The target is a Zn-ribbon domain-containing OB-fold protein.

Target sequence: MASGEAFVVEGKLRVPYDNWYGTLASAFFRELRDHGKIRGIRCPACEKVYMPPRSVCPRCLGTLSEWVDLPPTGTLQTFTVVHYDYGQYYQPMKPPYLLGIIRLDGADTGLCHLLGEVEQQELAPGLRVEARFREDRKGNILDIVYFRPIR

Starting binder sequence: DKEGIEVDVKWNDKTGELDVTVDMKAGQTAVVVEILTDKDGNKVVVVLIITDYYDKNGNPKARVIQIVFIYVKDEDGELRLVAIRMYENEAN

A model of the two together, with the target as the first chain:
């Protein structure tokens, strides 16, 4: 029965669109493109390592500049399945596809990215994963093609 | 879309917030896509997956998964995907 009563859902959603500009993002993507390396950024005060990198420590409020190399391995924290083809150029691949939050070893934050070489029923929090890098890297986040389970 | 789902989406560039109103029936799933372009030509694609349901007490709830794709224009004028973000929220 589709017919519950209709309800109106209202909400305000913050859209963070300015985190990946400027010199910080250029440095990250240059290293990914040229060397196939994923880097985080460390706060010297609290020693937290941020990946994705950020320019200011949210705990200590200091400007961050210390890059650290991170291994391409990590742990899946959560995931979702995208089923919908909204007909727009601006999705990373044709649905269905899997997105996960991956915490890289050595990072204190999570990265959202594609999952591959895995079936949905194999996914669970705690799954160990590794990055698969594109051979012909172009300087965008899809230079990591996806994360896949470590077998 | 059709069949009793109405969606109103307003972007507030002063607060960086997307005001979303969805009129739908419980048990339905709505998918909302909004593309935001800034003054430099960068694009932010916001995908909302909204599922309405009744909780165990019969109260109306909404589960909202927000996926954000961030594209930055490079020096050659091409858009490069630089970030994917995913958030899950609940609403009443």
């Amino acid at each position: 029965m589709a017919s519950g009563e209709a309800f109106v859902v209202e909400g305000k959603l913050r859209v963070p669109y300015d985190n990946w500009y400027g010199t910080l993002a250029s440095a990250f993507f240059r290293e990914l493109r040229d060397h196939g390396k994923i880097r985080g950024i460390r706060c010297p005060a609290c020693e937290k390592v941020y990946m994705p990198p950020r320019s200011v420590c949210p705990r200590c409020l200091g400007t961050l500049s210390e890059w650290v190399d991170l291994p391409p391995t990590g742990t899946l924290q959560t995931f979702t399945v995208v089923h919908y083809d909204y007909g727009q150029y601006y999705q990373p691949m044709k649905p269905p596809y899997l997105l996960g939050i991956i915490r890289l070893d050595g990072a204190d934050t999570g990265l959202c990215h594609l999952l591959g070489e895995v079936e949905q029923q194999e996914l669970a929090p705690g799954l160990r994963v590794e990055a698969r890098f594109r051979e012909d890297r172009k300087g965008n986040i899809l230079d990591i093609v996806y994360f896949r389970p470590i077998r | 879309d059709k069949e009793g789902i109405e969606v109103d989406v307003k972007w507030n560039d002063k607060t960086g917030e997307l005001d979303v109103t969805v009129d739908m029936k419980a048990g339905q799933t709505a998918v909302v896509v909004e593309i935001l372009t800034d003054k430099d030509g960068n694009k932010v694609v916001v995908v909302l997956i909204i599922t309405d349901y009744y909780d165990k007490n019969g109260n109306p709830k909404a589960r909202v998964i927000q996926i954000v794709f961030i594209y930055v224009k490079d020096e050659d004028g091409e858009l490069r995907l630089v970030a994917i973000r995913m958030y899950e929220n609940e609403a009443n």

All structures and binding effects described here come from computation, not from measurement.

## Mutant 1: K25F and R85L

Per the model, K25F with R85L probably lowers affinity sharply relative to the starting binder, which remains the reference for the next comparison. Binder K25, in a loop, only grazes the target's N-terminal segment, while binder R85, on strand 6, rests against target N19. The mutant has no reliable bound structure, so neither substitution can be singled out.

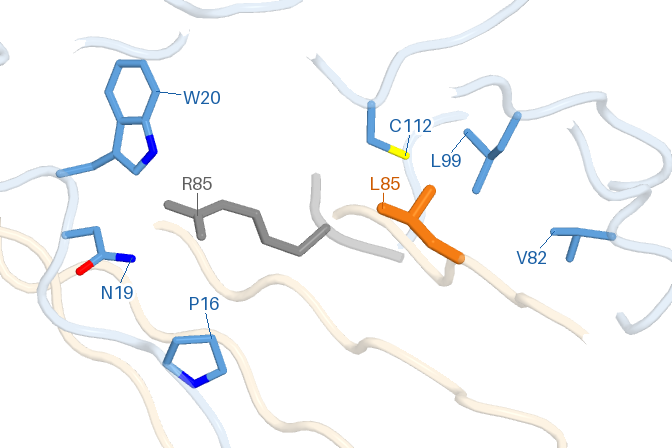
R85L overlaid on the reference pose near target P16, N19 and W20, with the old side chain gray, the new one orange and target residues blue. Here and below, any dashes link polar atoms that lie close in one sampled model; some don't hold up in repeat predictions, and the text doesn't count them.

## Mutant 2: A91L

If the binder takes on A91L, its predicted engagement with the target is greatly enhanced. On strand 6, alanine hardly reaches target V9, whereas leucine lies against target G11 and L13. Binder K25 also gains contact with target A6, and binder V33 with target Y84. The longer side chain plausibly covers nonpolar surface that alanine leaves open. This mutant becomes the reference.

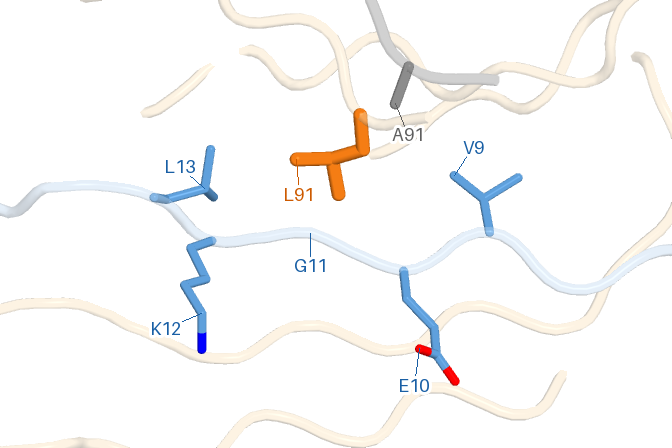
A91L beside the target stretch from V9 to L13.

## Mutant 3: V47P

V47P produces much weaker predicted binding and is dropped. Either residue at this strand 4 position touches target Y86, but the mutant loses contacts elsewhere with target F7, V8 and Y84, even as binder F69 reaches target Y86. Proline lacks an amide hydrogen and restricts the backbone, so it may distort the sheet that positions other side chains.

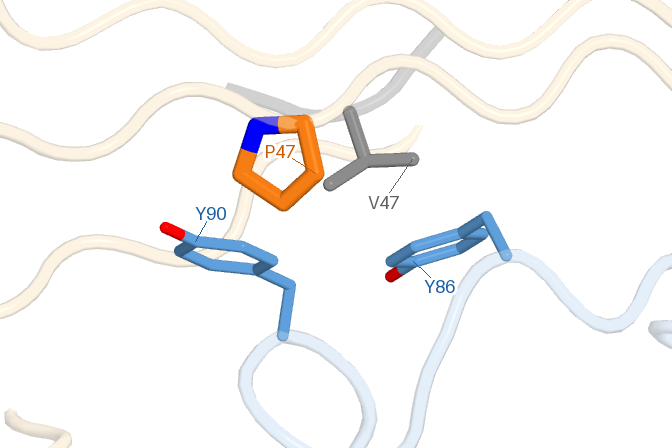
V47P near target Y86 and Y90, with the reference binder overlaid on the new pose.

## Mutant 4: F69E

F69E is expected to weaken the complex severely. In the reference, which is kept, this strand 5 phenylalanine sits against target P92 and Y97. The mutant cannot be placed on the target with confidence. A likely reason is that glutamate removes the ring packing and brings a charge into a site where shedding water is costly.

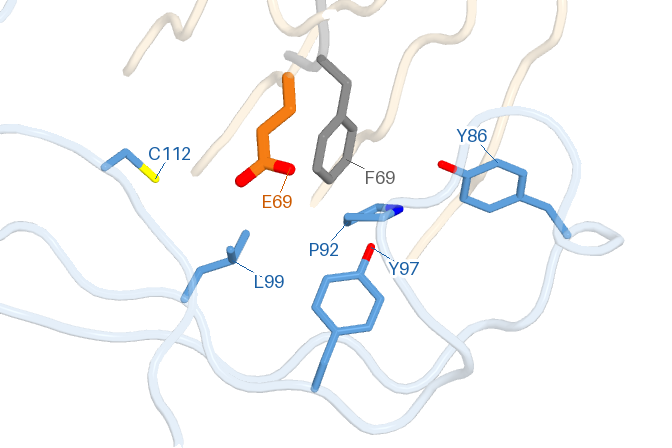
F69E overlaid on the reference pose among target Y86, P92, Y97 and L99.

## Mutant 5: L18A and L91D

For L18A with L91D, the prediction is worse binding, so both leucines stay. On strand 2, binder A18 keeps the backbone hydrogen bond to target L13 and lies against that residue, but loses target V15. Binder D91 gives up target G11 and L13 and only brushes target V9. Both substitutions remove hydrophobic surface, and either could account for the decline.

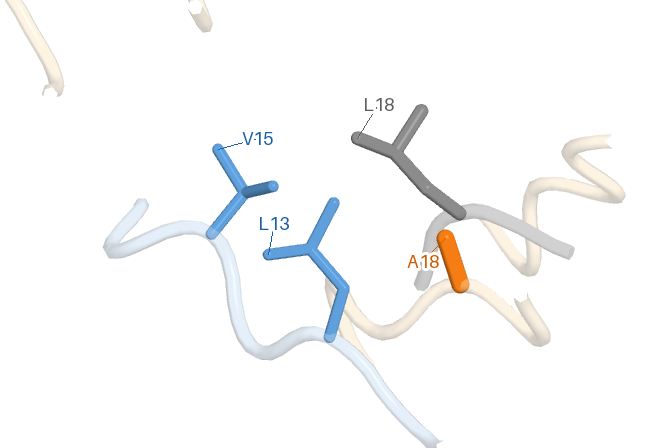
L18A beside target L13 and V15.

## Mutant 6: L18V and I35L

What L18V and I35L do together is reduce predicted binding, and neither is kept. Binder V18 retains the backbone bond to target L13 and the contact with target V15, but neighboring binder E17 loses target K12 and L13. On strand 3, binder I35 touches target Y90, while leucine finds no stable partner. Shape may matter even among similar hydrophobic residues, though the two effects are not separated here.

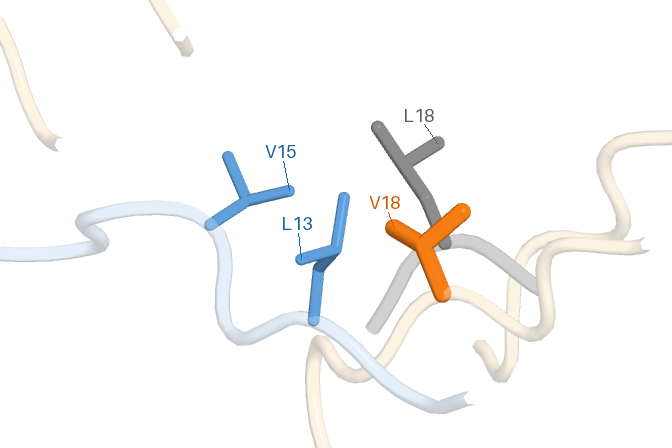
L18V next to target L13 and V15.

## Mutant 7: K43W and L48Y

Per the model, K43W with L48Y probably lowers affinity a great deal. Both lie on strand 4, where binder K43 meets target Y90 and binder L48 meets target L13. Bulky rings could crowd either site, but no trustworthy complex emerges to show it. The reference stands.

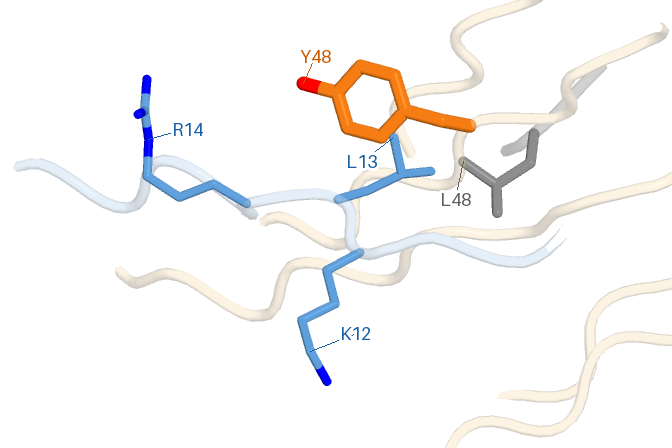
L48Y overlaid on the reference pose near target K12, L13 and R14.

## Mutant 8: M24Y

With M24Y, the binder's engagement is predicted to be impaired, so methionine stays. This strand 2 position keeps its backbone bond to target F7, and tyrosine adds packing there. However, binder D23, A26 and V33 lose their respective contacts with target V8, F7 and Y84. Accommodating the ring may cost more than its new contact returns.

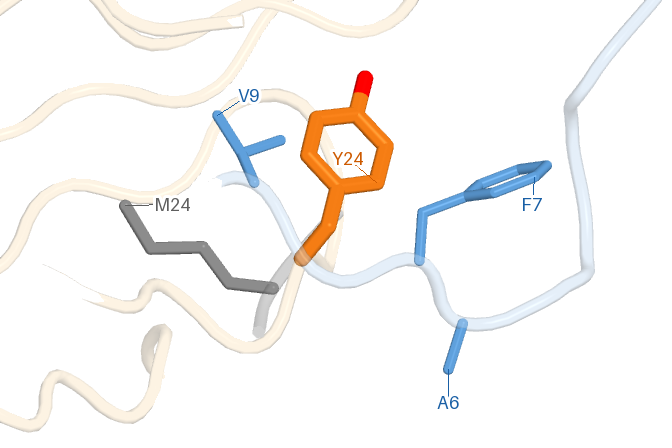
M24Y beside target A6, F7 and V9.

## Mutant 9: D19T and D52G

D19T with D52G produces essentially unaltered predicted binding, and the pair is not adopted. On strand 2, binder position 19 trades a salt bridge with target K12 for contact with target E10, to which binder T21 now hydrogen bonds. On strand 4, glycine at 52 nearly loses touch with target F7. Either the aspartates contribute little, or gains and losses cancel.

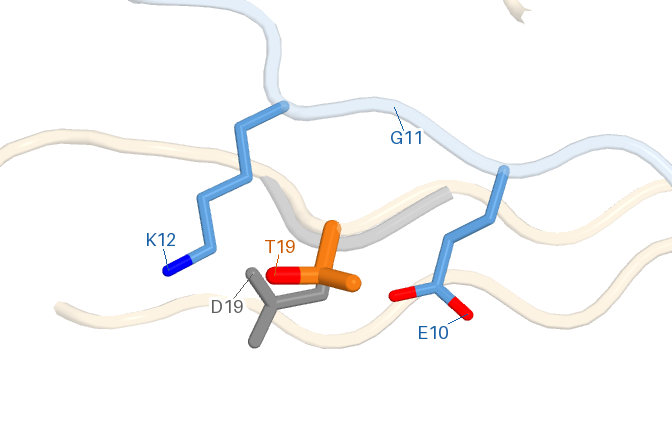
D19T beside target E10, G11 and K12.

## Mutant 10: G16K and V45T

G16K with V45T is expected to weaken the complex greatly, leaving the reference in place. Binder G16, on strand 2, forms a backbone bond with target V15, and binder V45, on strand 4, nestles against target Y86 and Y90. Threonine might place a hydroxyl where those rings favor a methyl group. Without a dependable structure for the mutant, however, this pair cannot tell us which substitution is responsible.

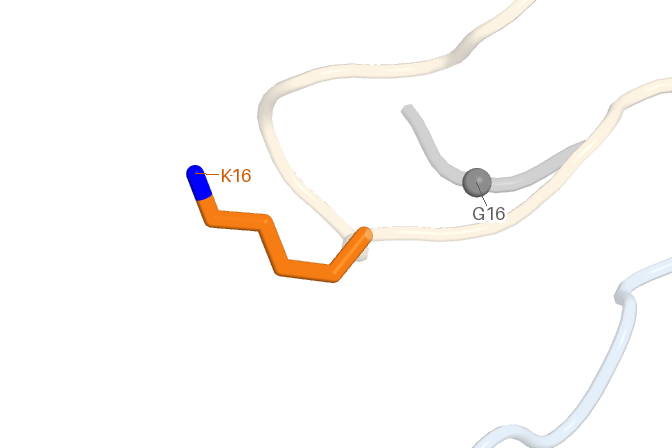
G16K overlaid on the reference pose, with no target residue near enough to draw.

## Mutant 11: T21Y and R85Y

For T21Y with R85Y, the prediction is far worse binding, and both are discarded. In the current reference, binder T21 on strand 2 touches target E10, and binder R85 forms a salt bridge with target D18. No convincing bound arrangement is found. Both mutants that replace R85 fare badly, which suggests the arginine matters, but each carries a second substitution.

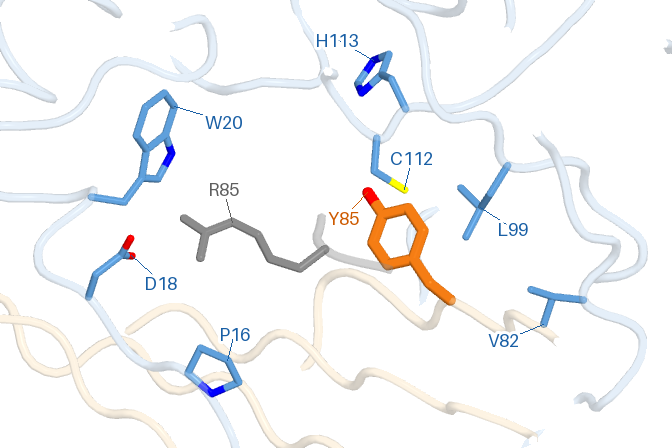
R85Y overlaid on the reference pose near target P16, D18 and W20.

## Mutant 12: F69K

What F69K does is cut predicted binding drastically, so phenylalanine stays. As with glutamate, the ring that meets target P92 and Y97 is gone and the binder has no reliable placement. Since both charges fail, the site probably needs a nonpolar or aromatic group.

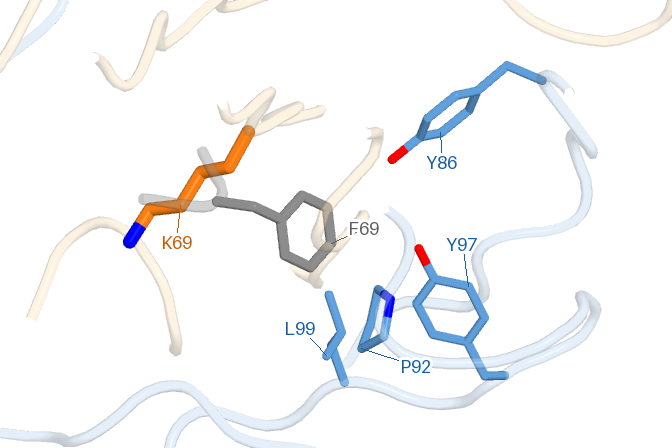
F69K overlaid on the reference pose among target Y86, P92, Y97 and L99.

## Mutant 13: G16K and D52G

Per the model, G16K with D52G probably boosts affinity, and both join A91L in the reference. Binder K16 keeps the backbone bond to target V15 and adds packing against target Y17, while binder G52 largely lets go of target F7. Binder L91 also gains target V9 and E10, and binder N92 forms a backbone bond with target E10.

Each substitution has appeared before with a different partner, but never alone, so neither gets sole credit. Lysine is evidently tolerated here, which makes V45T the likelier culprit in mutant 10.

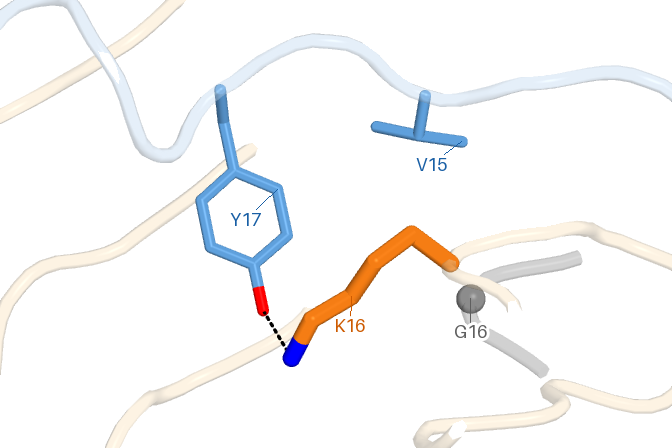
G16K beside target V15 and Y17.

## Mutant 14: Y54V

If the binder takes on Y54V, its predicted engagement is roughly preserved. The strand 4 tyrosine leans on target F7, whereas valine makes no lasting target contact. That interaction therefore seems to contribute little. The reference keeps its tyrosine.

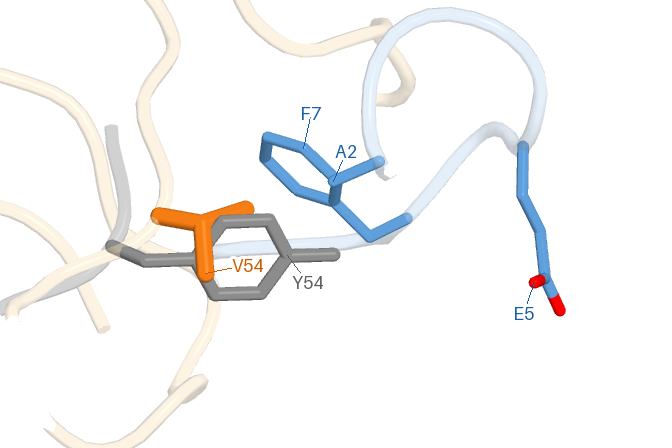
Y54V near target A2, E5 and F7.

## Mutant 15: D23R and M24I

D23R with M24I produces tighter predicted binding, and both enter the reference. On strand 2, binder R23 keeps the contact with target V8 and extends to target A6. Binder I24 retains the backbone bond to target F7 and adds packing against it. Tyrosine at 24 also reaches that residue, but isoleucine does so without the losses elsewhere. Its compact, strand-favoring shape may help, though the gain could equally come from arginine.

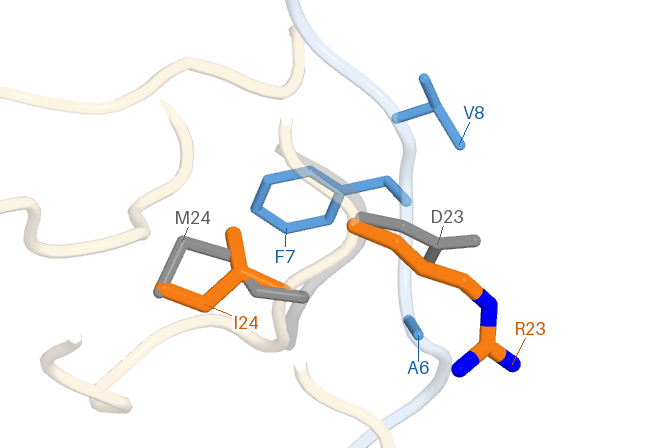
D23R and M24I beside target A6, F7 and V8.

## Mutant 16: L18V

L18V, now on its own, is expected to weaken the complex and is not kept. Valine preserves the backbone bond to target L13 and touches both target L13 and V15. Yet binder E17, T21 and L79 lose their respective contacts with target K12, E10 and Y90. All three mutants that shorten position 18 fare worse, suggesting that leucine's reach helps seat the strand.

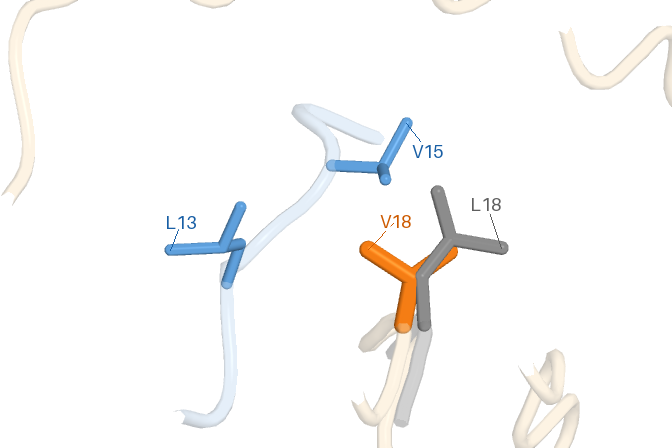
L18V with target L13 and V15.

## Mutant 17: I84M

For I84M, the prediction is no real difference, and the reference is unchanged. On strand 6, isoleucine touches target L99 and C112, while methionine touches target P92, C112 and H113. Binder F69 picks up target L99. This patch appears to accept either hydrophobic side chain by redistributing its contacts.

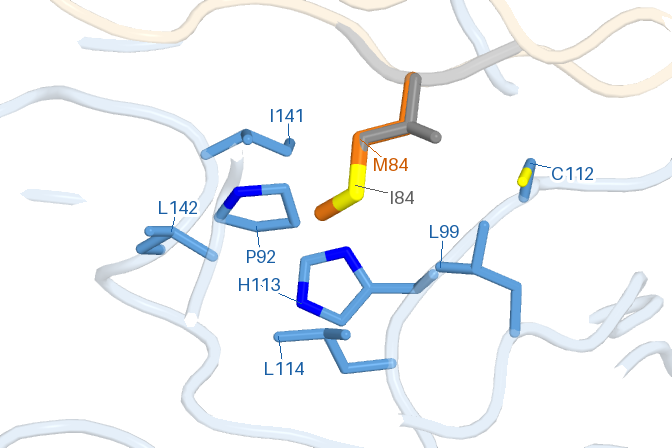
I84M among target P92, L99, C112 and H113.

## Mutant 18: I67Y and L79F

What I67Y and L79F do together is reduce predicted binding, so neither is retained. On strand 5, binder Y67 keeps target L99 and adds target T80 and V82. On strand 6, binder position 79 shifts from target Y90 to target Y89, and binder R80 loses target N140. The contacts do not clearly explain the decline; touching more residues need not mean fitting better.

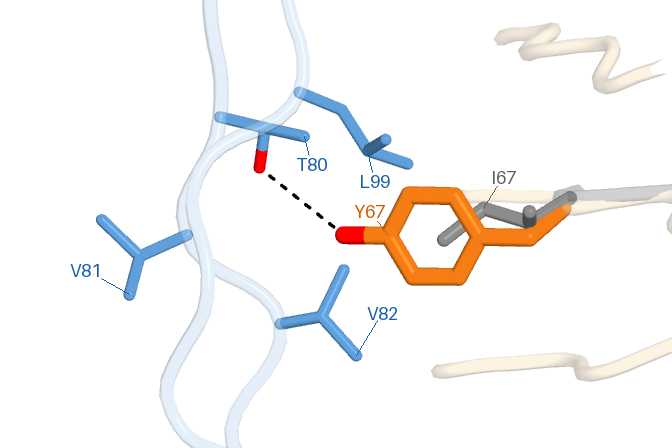
I67Y near target T80, V81, V82 and L99.

## The final design

The best design overall is mutant 15, which carries G16K, D23R, M24I, D52G and A91L. It is predicted to bind far better than the starting binder, and its interface is modelled with confidence.

Final binder sequence: DKEGIEVDVKWNDKTKELDVTVRIKAGQTAVVVEILTDKDGNKVVVVLIITGYYDKNGNPKARVIQIVFIYVKDEDGELRLVAIRMYENELN

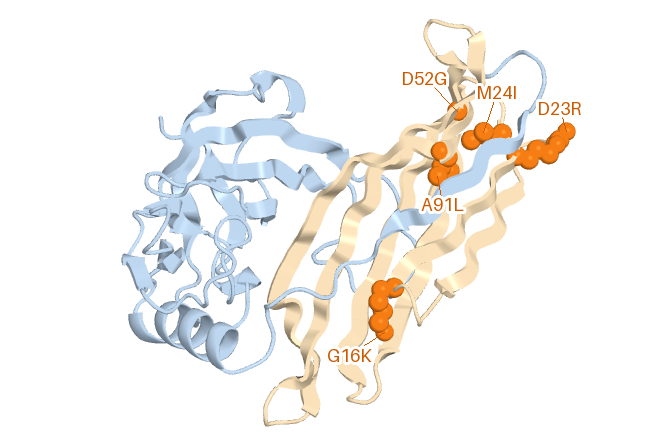
The whole final complex, with the target pale blue, the binder pale orange and side chains that differ from the start as orange spheres.

The predictions favor a binder whose strand 2 pairs with the target's N-terminal segment, through backbone hydrogen bonds from binder positions 16, 18, 20, 22 and 24 to target V15, L13, G11, V9 and F7. Hydrophobic side chains beside this pairing appear to reinforce it: leucine at binder 91 gives the clearest single gain, and leucine at binder 18 outperforms valine. Binder K16 with G52, and R23 with I24, are favored as pairs.

Elsewhere, the predictions favor nonpolar packing against the target's tyrosine-rich loop and nearby strands. That means keeping binder F69 against target P92 and Y97, and probably the valines at binder 45 and 47 against target Y90 and Y86. Binder 84 accepts isoleucine or methionine, and the ring at binder 54 seems dispensable. Arginine at binder 85, opposite target D18, looks worth keeping, though that evidence comes only from paired substitutions.

On the binder, the predictions argue against a charge at 69, proline at 47, a shorter side chain at 18 and tyrosine at 24. Less certainly, they disfavor threonine at 45 and aspartate at 91. New aromatic bulk also calls for caution: every mutant that introduces an aromatic ring is predicted to bind worse, even where the ring makes new contacts.